# Substitutions in a nanobody directed at an opine dehydrogenase domain-containing protein

The target was an opine dehydrogenase domain-containing protein from Eubacteriales, and the sequence used may represent one domain of it. The site comprised a largely nonpolar helical surface, an acidic edge and the adjoining loops.

Target sequence: MEHVLCACTMFGEQAGSDTLEHYFVSTGFIDLLPLALEIAGELGLGNEEMIEAICKVADKCSIYPPIINRGAWFTKVYKEKLLEARADILVYKKCRR

Starting nanobody (VHH) sequence: QWQLVESGGGLVQAGGSLRLSCTASGFTYDIKLMGWYRQTAGNEREWVALIFDSGNAVYADSVKGRFTISRDNAKNTVYLQMNSLKPEDTAVYYCTAYTFDSSGNTIQYWGQGTPVTVSS

Here is the predicted structure of the unmutated complex.
Amino acid sequence: MEHVLCACTMFGEQAGSDTLEHYFVSTGFIDLLPLALEIAGELGLGNEEMIEAICKVADKCSIYPPIINRGAWFTKVYKEKLLEARADILVYKKCRR
Amino acid sequence: QWQLVESGGGLVQAGGSLRLSCTASGFTYDIKLMGWYRQTAGNEREWVALIFDSGNAVYADSVKGRFTISRDNAKNTVYLQMNSLKPEDTAVYYCTAYTFDSSGNTIQYWGQGTPVTVSS
């Protein structure tokens, strides 16, 4: 089975520091980047996971948008998607080599 | 060794302006994001403004329209122009910088803090 990262499907771009800004702008979550950085830092996760996770959050938001507290919703969902992204990235890299 | 050196704090009357500066030196990795947090007594640090090395900036709602962040990449310096200051802007302002290490881990760095007091 071919494994495809959410970020590759949505934008077709290579990972990099410039791409973090791009993905947060494009998904509409640039205002929550400070919170995203805080959550990723707590988990010891970096740029690749952050990019993949924000794409997954955008997908979830299209189905289950926040109702009352956007910040609290984002904190929970983004942490969940960071852990999913870590797993998916590991599988993706293993399948490619 | 890395440093973040802040300046420009002080005492100002409500409605006045201050300009904060923060110069970064001694960093191993490129600084991708710089900016400012602030902290009042008895509270957690709160985000104020961040700026990418591209020059794109993000602001907390409480300061939008009054504060402007800018960055001089050649000098590794970030500035915060604070206009229309209010007593509730009174805080210790902390410079911060974000890098990603060779493994892609996010590392956040903090300055020493510069006090700003806005009197009514």

All structures and outcomes were computational predictions, and none was verified experimentally. Residues were numbered sequentially along each chain, not by an antibody scheme.

In the starting model, binder Trp47 and CDR2 faced target Glu21, Ile30, Leu33 and Pro34, while CDR3 met target Leu20, Leu37 and Asn47. Each round compared a variant with the parent sequence, meaning the best design up to that point.

## CDR1 and CDR2 around target Glu21

Round 1 introduced p.Asn56Ile/p.Val58Ile in CDR2. Binder Asn56 had lain against target Glu21 and hydrogen-bonded to it, and Val58 had touched target Ile30. The variant was predicted to bind more tightly and became the parent sequence.

Ile56 stayed against Glu21 without the hydrogen bond, and Ile58 covered target Ile30, Leu33 and Pro34. Elsewhere, binder Lys32 formed a salt bridge with Glu21, Phe100 reached target Gly46 and Thr106 hydrogen-bonded to the backbone of target Leu45, while Phe52 left Ile30. Fuller coverage of the nonpolar patch plausibly helped, but neither substitution was tested alone.

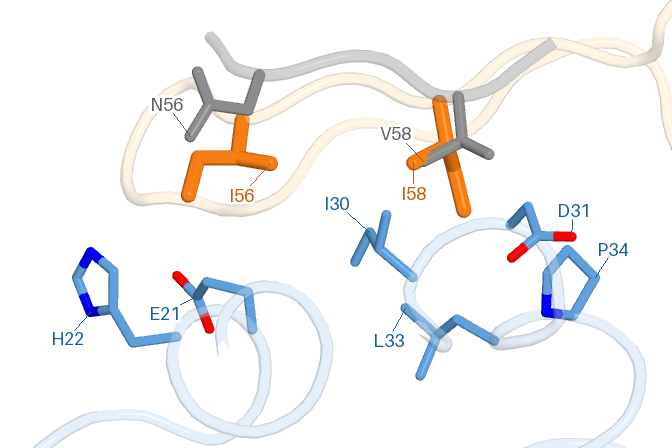
The p.Asn56Ile/p.Val58Ile substitutions, with old side chains in gray, new ones in orange and target residues, including Glu21, Ile30, Leu33 and Pro34, in blue. Dashes in these pictures mark polar contacts in a single prediction; the text follows the consensus of the predictions, so the two can differ.

Round 2 tested p.Lys32Val in CDR1, where the lysine had formed the salt bridge with target Glu21. Should this substitution be adopted, the model indicated, the target would be held more weakly, and it was set aside.

Val32 touched target Ser17, to which binder Asp53 now hydrogen-bonded, and Phe52 regained target Ile30. However, binder Ile58 lost target Leu33, Phe100 lost target Gly46, and the Thr106 side chain lost its hydrogen bond. Valine cannot pair with a carboxylate, and removing that pairing may have unsettled the wider interface.

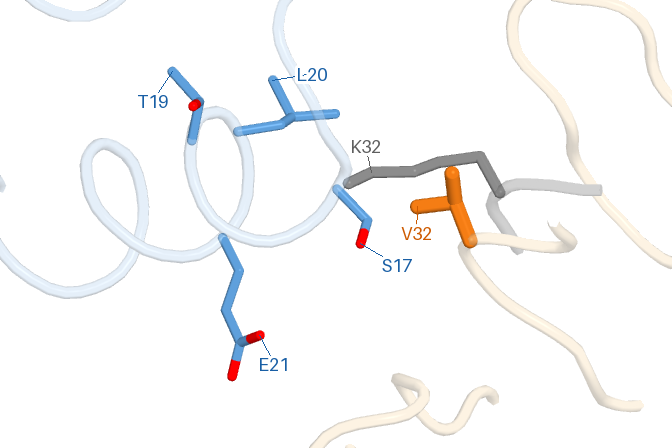
The p.Lys32Val substitution with target Ser17, Thr19, Leu20 and Glu21.

Round 3 made p.Ile56Lys in CDR2, replacing a side chain that had rested on target Glu21. If this change were made, binding would probably be compromised, according to the prediction, so Ile56 was retained.

Lys56 lay against target Glu21 and Val25 without forming a salt bridge, and binder Phe52 regained target Ile30. Binder Lys32 lost its bridge to Glu21, although the like-charged Asp53 also ceased to crowd that glutamate. The second lysine seemed to disrupt an existing charge pair without replacing it.

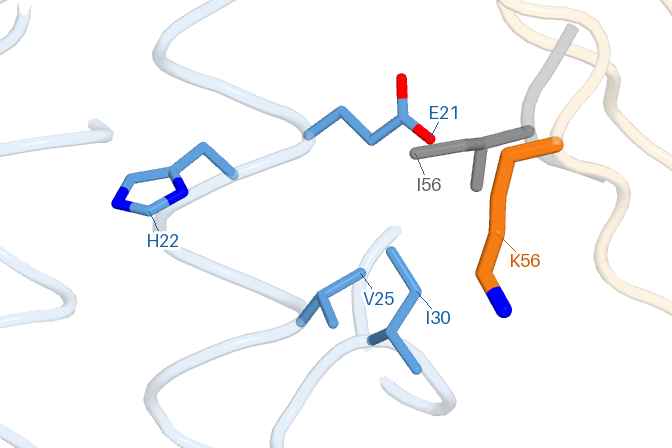
The p.Ile56Lys substitution with target Glu21, His22, Val25 and Ile30.

## CDR3 along the target loop from Gly44 to Gly46

Round 4 examined p.Gly104Leu. In the parent sequence, this CDR3 glycine had shared a backbone hydrogen bond with target Gly46. The substitution was of interest because it severely impaired predicted binding, and it was not kept.

The variant could not be placed reliably on the target, so no contacts explained the result. Glycine allows close backbone approach and unusual turn geometry, either of which leucine might have prevented.

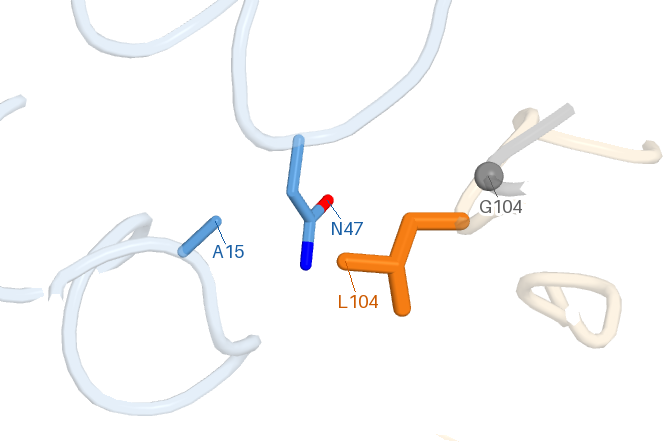
The p.Gly104Leu substitution with target Ala15 and Asn47.

Round 5 applied p.Asn105Asp to the next CDR3 residue, which had only grazed target Gly44. For this variant, the model expected binding to fall, and the parent sequence stood.

Asp105 made a similarly marginal contact with target Gly46, a shift too small to explain the outcome. An added negative charge may have been unfavorable near this loop, which is flanked by glutamates in the target sequence.

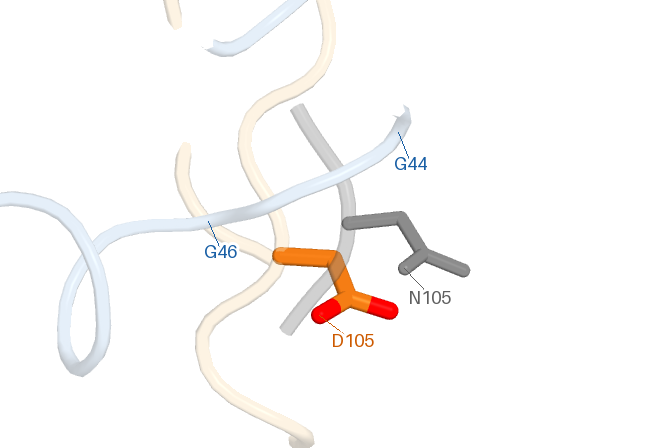
The p.Asn105Asp substitution with target Gly44 and Gly46.

Round 6 tested p.Asn105Arg, again replacing the asparagine that had brushed target Gly44. The variant was computed to be a tighter binder than the parent sequence and was carried forward.

Arg105 settled against Gly44. Its longer side chain probably reached a surface that asparagine could scarcely touch. Positive charge may also have contributed, consistent with the opposite result for aspartate, although no salt bridge appeared.

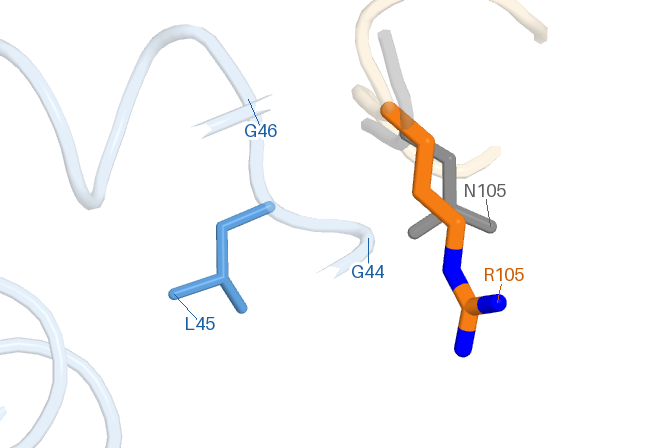
The p.Asn105Arg substitution with target Gly44, Leu45 and Gly46.

## The aromatic contacts and their neighbors

Round 7 introduced p.Phe52His in CDR2, where the phenyl ring had lain against target Glu21 and Leu33. Were it adopted, the target was predicted to be held far more weakly, and Phe52 was retained.

No dependable arrangement of the complex emerged. Histidine is smaller and more polar than phenylalanine, so it may have been a poor partner for Leu33 and the aliphatic part of Glu21.

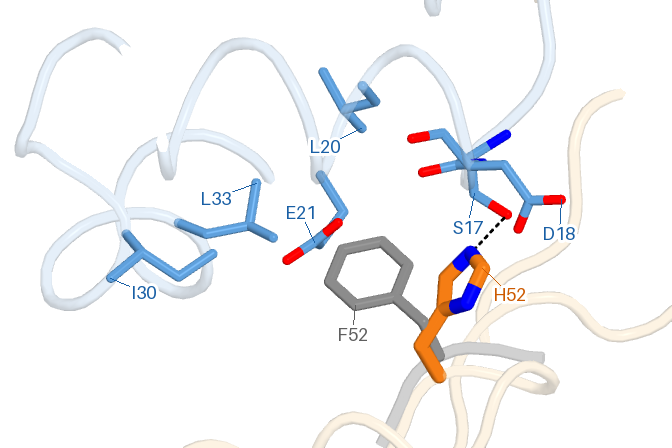
The p.Phe52His substitution with nearby target residues, including Leu20, Glu21, Ile30 and Leu33.

Round 8 combined changes in CDR2 and CDR3 as p.Phe52His/p.Phe100Glu. Binder Phe52 had contacted target Glu21 and Leu33, and Phe100 had contacted target Leu20, Gly46 and Asn47. If both were made, modelled binding would probably be severely compromised, and neither was kept.

The binding geometry was again uncertain. A carboxylate would seem ill suited to lie against Leu20, but p.Phe52His had produced a large drop alone, so the effect of Glu100 could not be separated.

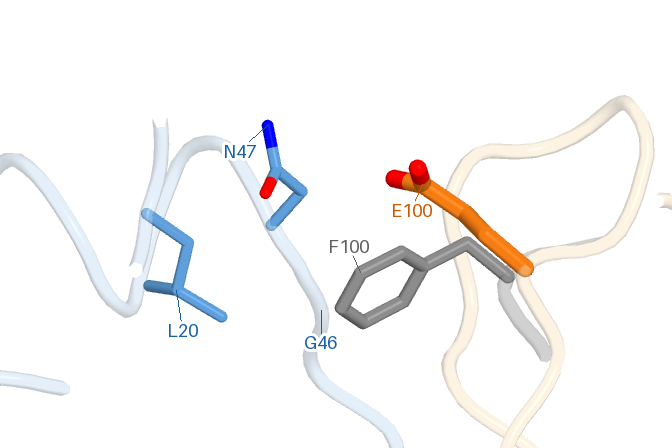
The p.Phe100Glu substitution, with the variant laid onto the earlier design's pose, beside target Leu20, Gly46 and Asn47.

Round 9 made p.Phe100Leu/p.Thr106Ser in CDR3. Phe100 had covered target Leu20, Gly46 and Asn47, while Thr106 had bonded to the backbone of target Leu45 through both its own backbone and its hydroxyl. The pair merited attention because it greatly impaired predicted binding, and it was discarded.

The model gave no trustworthy placement from which to read contacts. Both substitutions reduced nonpolar bulk, which might have left the CDR3 interface underfilled, but neither could be blamed individually.

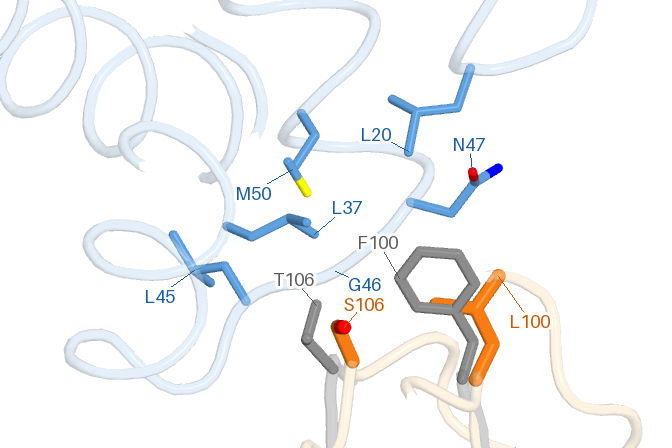
The p.Phe100Leu/p.Thr106Ser variant laid onto the earlier design's pose, with target residues including Leu20, Leu45, Gly46 and Asn47.

Round 10 tested p.Thr106Val, at the CDR3 threonine whose backbone and side chain had both bonded to target Leu45. Here the model expected binding to rise, and the variant became the parent sequence.

Val106 preserved the backbone hydrogen bond, gave up the hydroxyl bond and gained contact with target Ala40. Valine has nearly the shape of threonine, with a methyl group in place of the hydroxyl. A nonpolar contact was apparently worth more here than the side-chain hydrogen bond, perhaps because a hydroxyl must shed water to enter an interface.

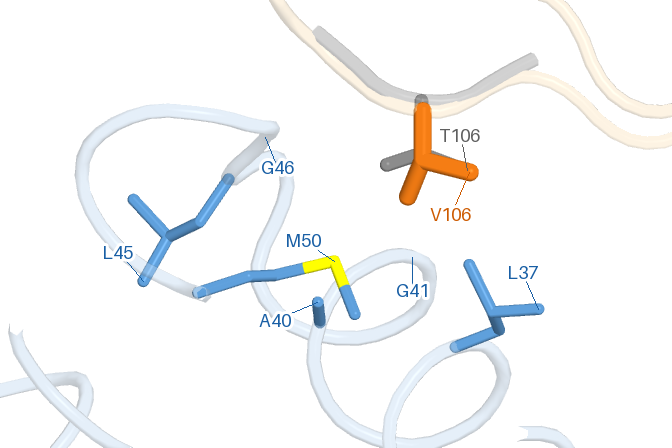
The p.Thr106Val substitution with target residues including Leu37, Ala40, Gly41 and Leu45.

Round 11 introduced p.Ser54Tyr/p.Ile58Trp in CDR2. Ser54 had hydrogen-bonded to target Glu21, and Ile58 had fitted against target Ile30, Leu33 and Pro34. The variant was predicted to be a much looser binder than the parent sequence and was not pursued.

Its position on the target was unresolved. The large rings may have overcrowded a closely fitted surface, and the serine hydrogen bond may have been lost, but the two substitutions were not distinguished.

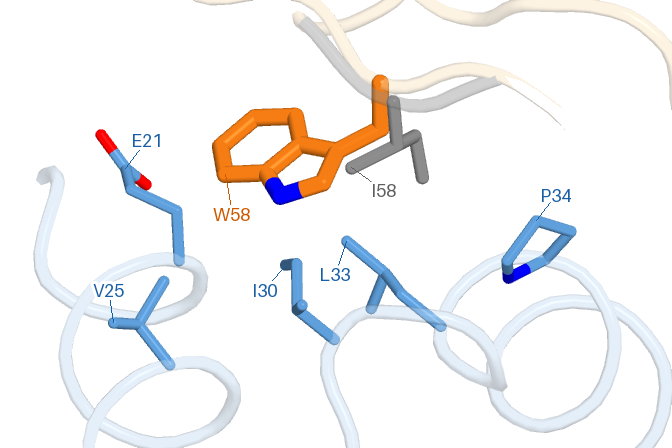
The p.Ile58Trp substitution with target Glu21, Val25, Ile30, Leu33 and Pro34.

Round 12 examined p.Tyr98Gly/p.Phe100Ile in CDR3. Tyr98 had rested on target Leu37, and Phe100 by then spanned target Leu20, Gly46, Asn47 and Met50. Should both be adopted, the model indicated, the target would be held much more weakly, so the parent sequence stood.

Gly98 made no consistent contact, and Ile100 retained only Asn47. Binder Val106 shifted from target Ala40 to Leu37 and lost its backbone bond to target Leu45, while binder Ile58 lost target Leu33. Removing both rings probably deprived CDR3 of support, although their separate contributions remained unknown.

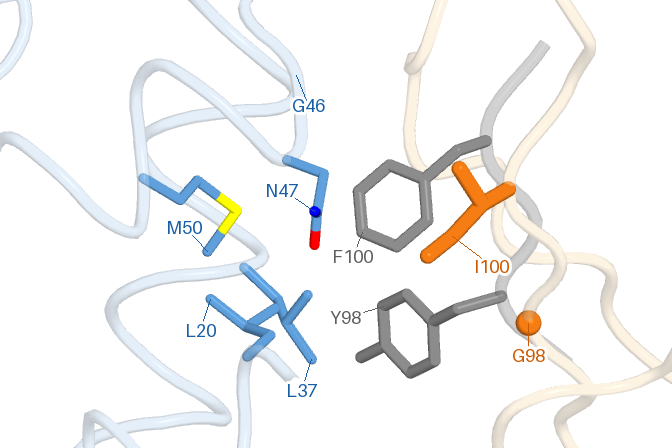
The p.Tyr98Gly/p.Phe100Ile substitutions with target Leu20, Leu37, Gly46, Asn47 and Met50.

## The CDR2 edge beside target Glu21

Round 13 applied p.Ile56Glu to the isoleucine that had lain against target Glu21. If it were made, predicted binding would probably be heavily compromised, and it was rejected.

Glu56 still touched Glu21, bringing like charges together. Binder Lys32 lost its salt bridge, Asp53 was no longer close to Glu21, and Phe100 lost target Leu20. Both charged replacements at position 56 thus disrupted the Lys32 pairing, and direct repulsion could explain why glutamate fared worse than lysine.

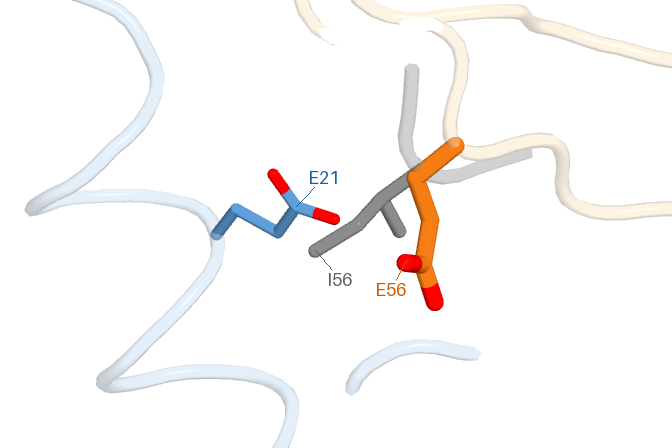
The p.Ile56Glu substitution with target Glu21.

## CDR3 against target Leu37 and the adjoining loop

Round 14 tested p.Val106Tyr. The valine had touched target Ala40 and shared a backbone hydrogen bond with target Leu45. This substitution was informative because it impaired predicted binding, and Val106 was retained.

Tyr106 lay on target Leu37 and kept neither earlier interaction, while binder Phe100 lost target Leu20, Gly46 and Met50. The ring was probably too large for the space that threonine and valine had occupied, displacing the neighboring part of CDR3.

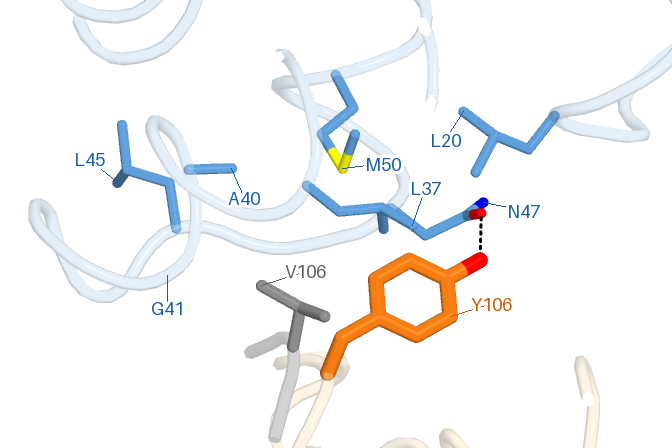
The p.Val106Tyr substitution with target residues including Leu20, Leu37, Ala40, Leu45 and Met50.

Round 15 made p.Arg105Lys, where the arginine had rested on target Gly44. For this variant, the model expected binding to hold about level, and the parent sequence kept Arg105.

Lys105 made the same contact. Together with the asparagine and aspartate results, this suggested a preference for a long, positively charged side chain, with no particular need for a guanidinium group.

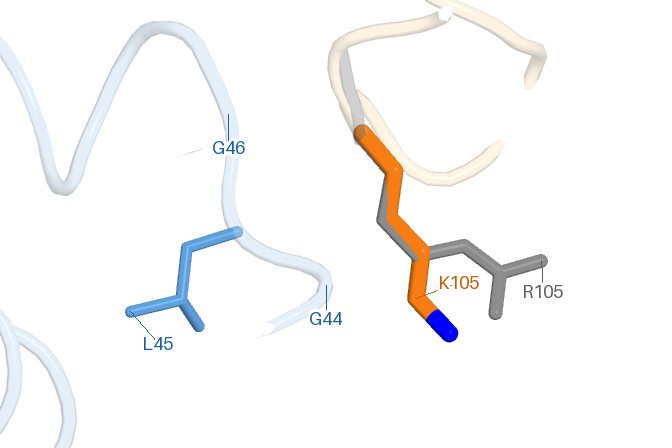
The p.Arg105Lys substitution with target Gly44, Leu45 and Gly46.

Round 16 introduced p.Tyr98Ile at the CDR3 tyrosine that had covered target Leu37. Predicted binding was roughly on par with that of the parent sequence, which remained unchanged.

Ile98 still touched target Leu37, now joined by the binder's own Leu33 and Val106, and Val106 exchanged target Ala40 for Gly41. Nonpolar coverage of Leu37 appeared sufficient without an aromatic ring.

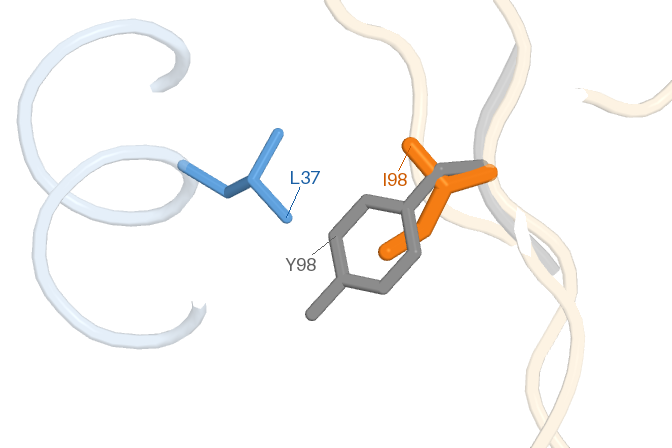
The p.Tyr98Ile substitution with target Leu37.

## The interface as a whole

The best design was that of round 10, carrying p.Asn56Ile/p.Val58Ile/p.Asn105Arg/p.Thr106Val. It was predicted to bind far better than the starting nanobody, and its interface was modelled with confidence.

Final nanobody sequence: QWQLVESGGGLVQAGGSLRLSCTASGFTYDIKLMGWYRQTAGNEREWVALIFDSGIAIYADSVKGRFTISRDNAKNTVYLQMNSLKPEDTAVYYCTAYTFDSSGRVIQYWGQGTPVTVSS

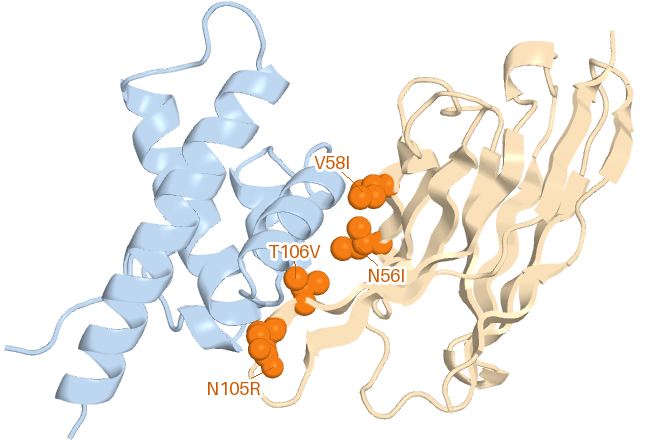
The whole final complex, with the target in pale blue, the binder in pale orange and side chains that differ from the start as orange spheres.

The predictions favored nonpolar coverage of target Ile30, Leu33 and Pro34, supplied by binder Phe52 and Ile58 together with Trp47 and Leu50, the latter two never varied. Around target Glu21, they favored a salt bridge from Lys32 and an uncharged residue such as isoleucine at position 56, alongside the Ser54 hydrogen bond.

In CDR3, the preferred designs had tyrosine or isoleucine at 98, phenylalanine at 100 (varied only in pairs), glycine at 104, arginine or lysine at 105 and a compact nonpolar valine at 106, with backbone hydrogen bonds to target Leu45 and Asn47. The predictions argued against valine at 32, histidine at 52, either charge at 56, aspartate at 105 and bulky residues at 104 or 106. They also disfavored enlarging positions 54 and 58 together, or removing the rings at 98 and 100 together.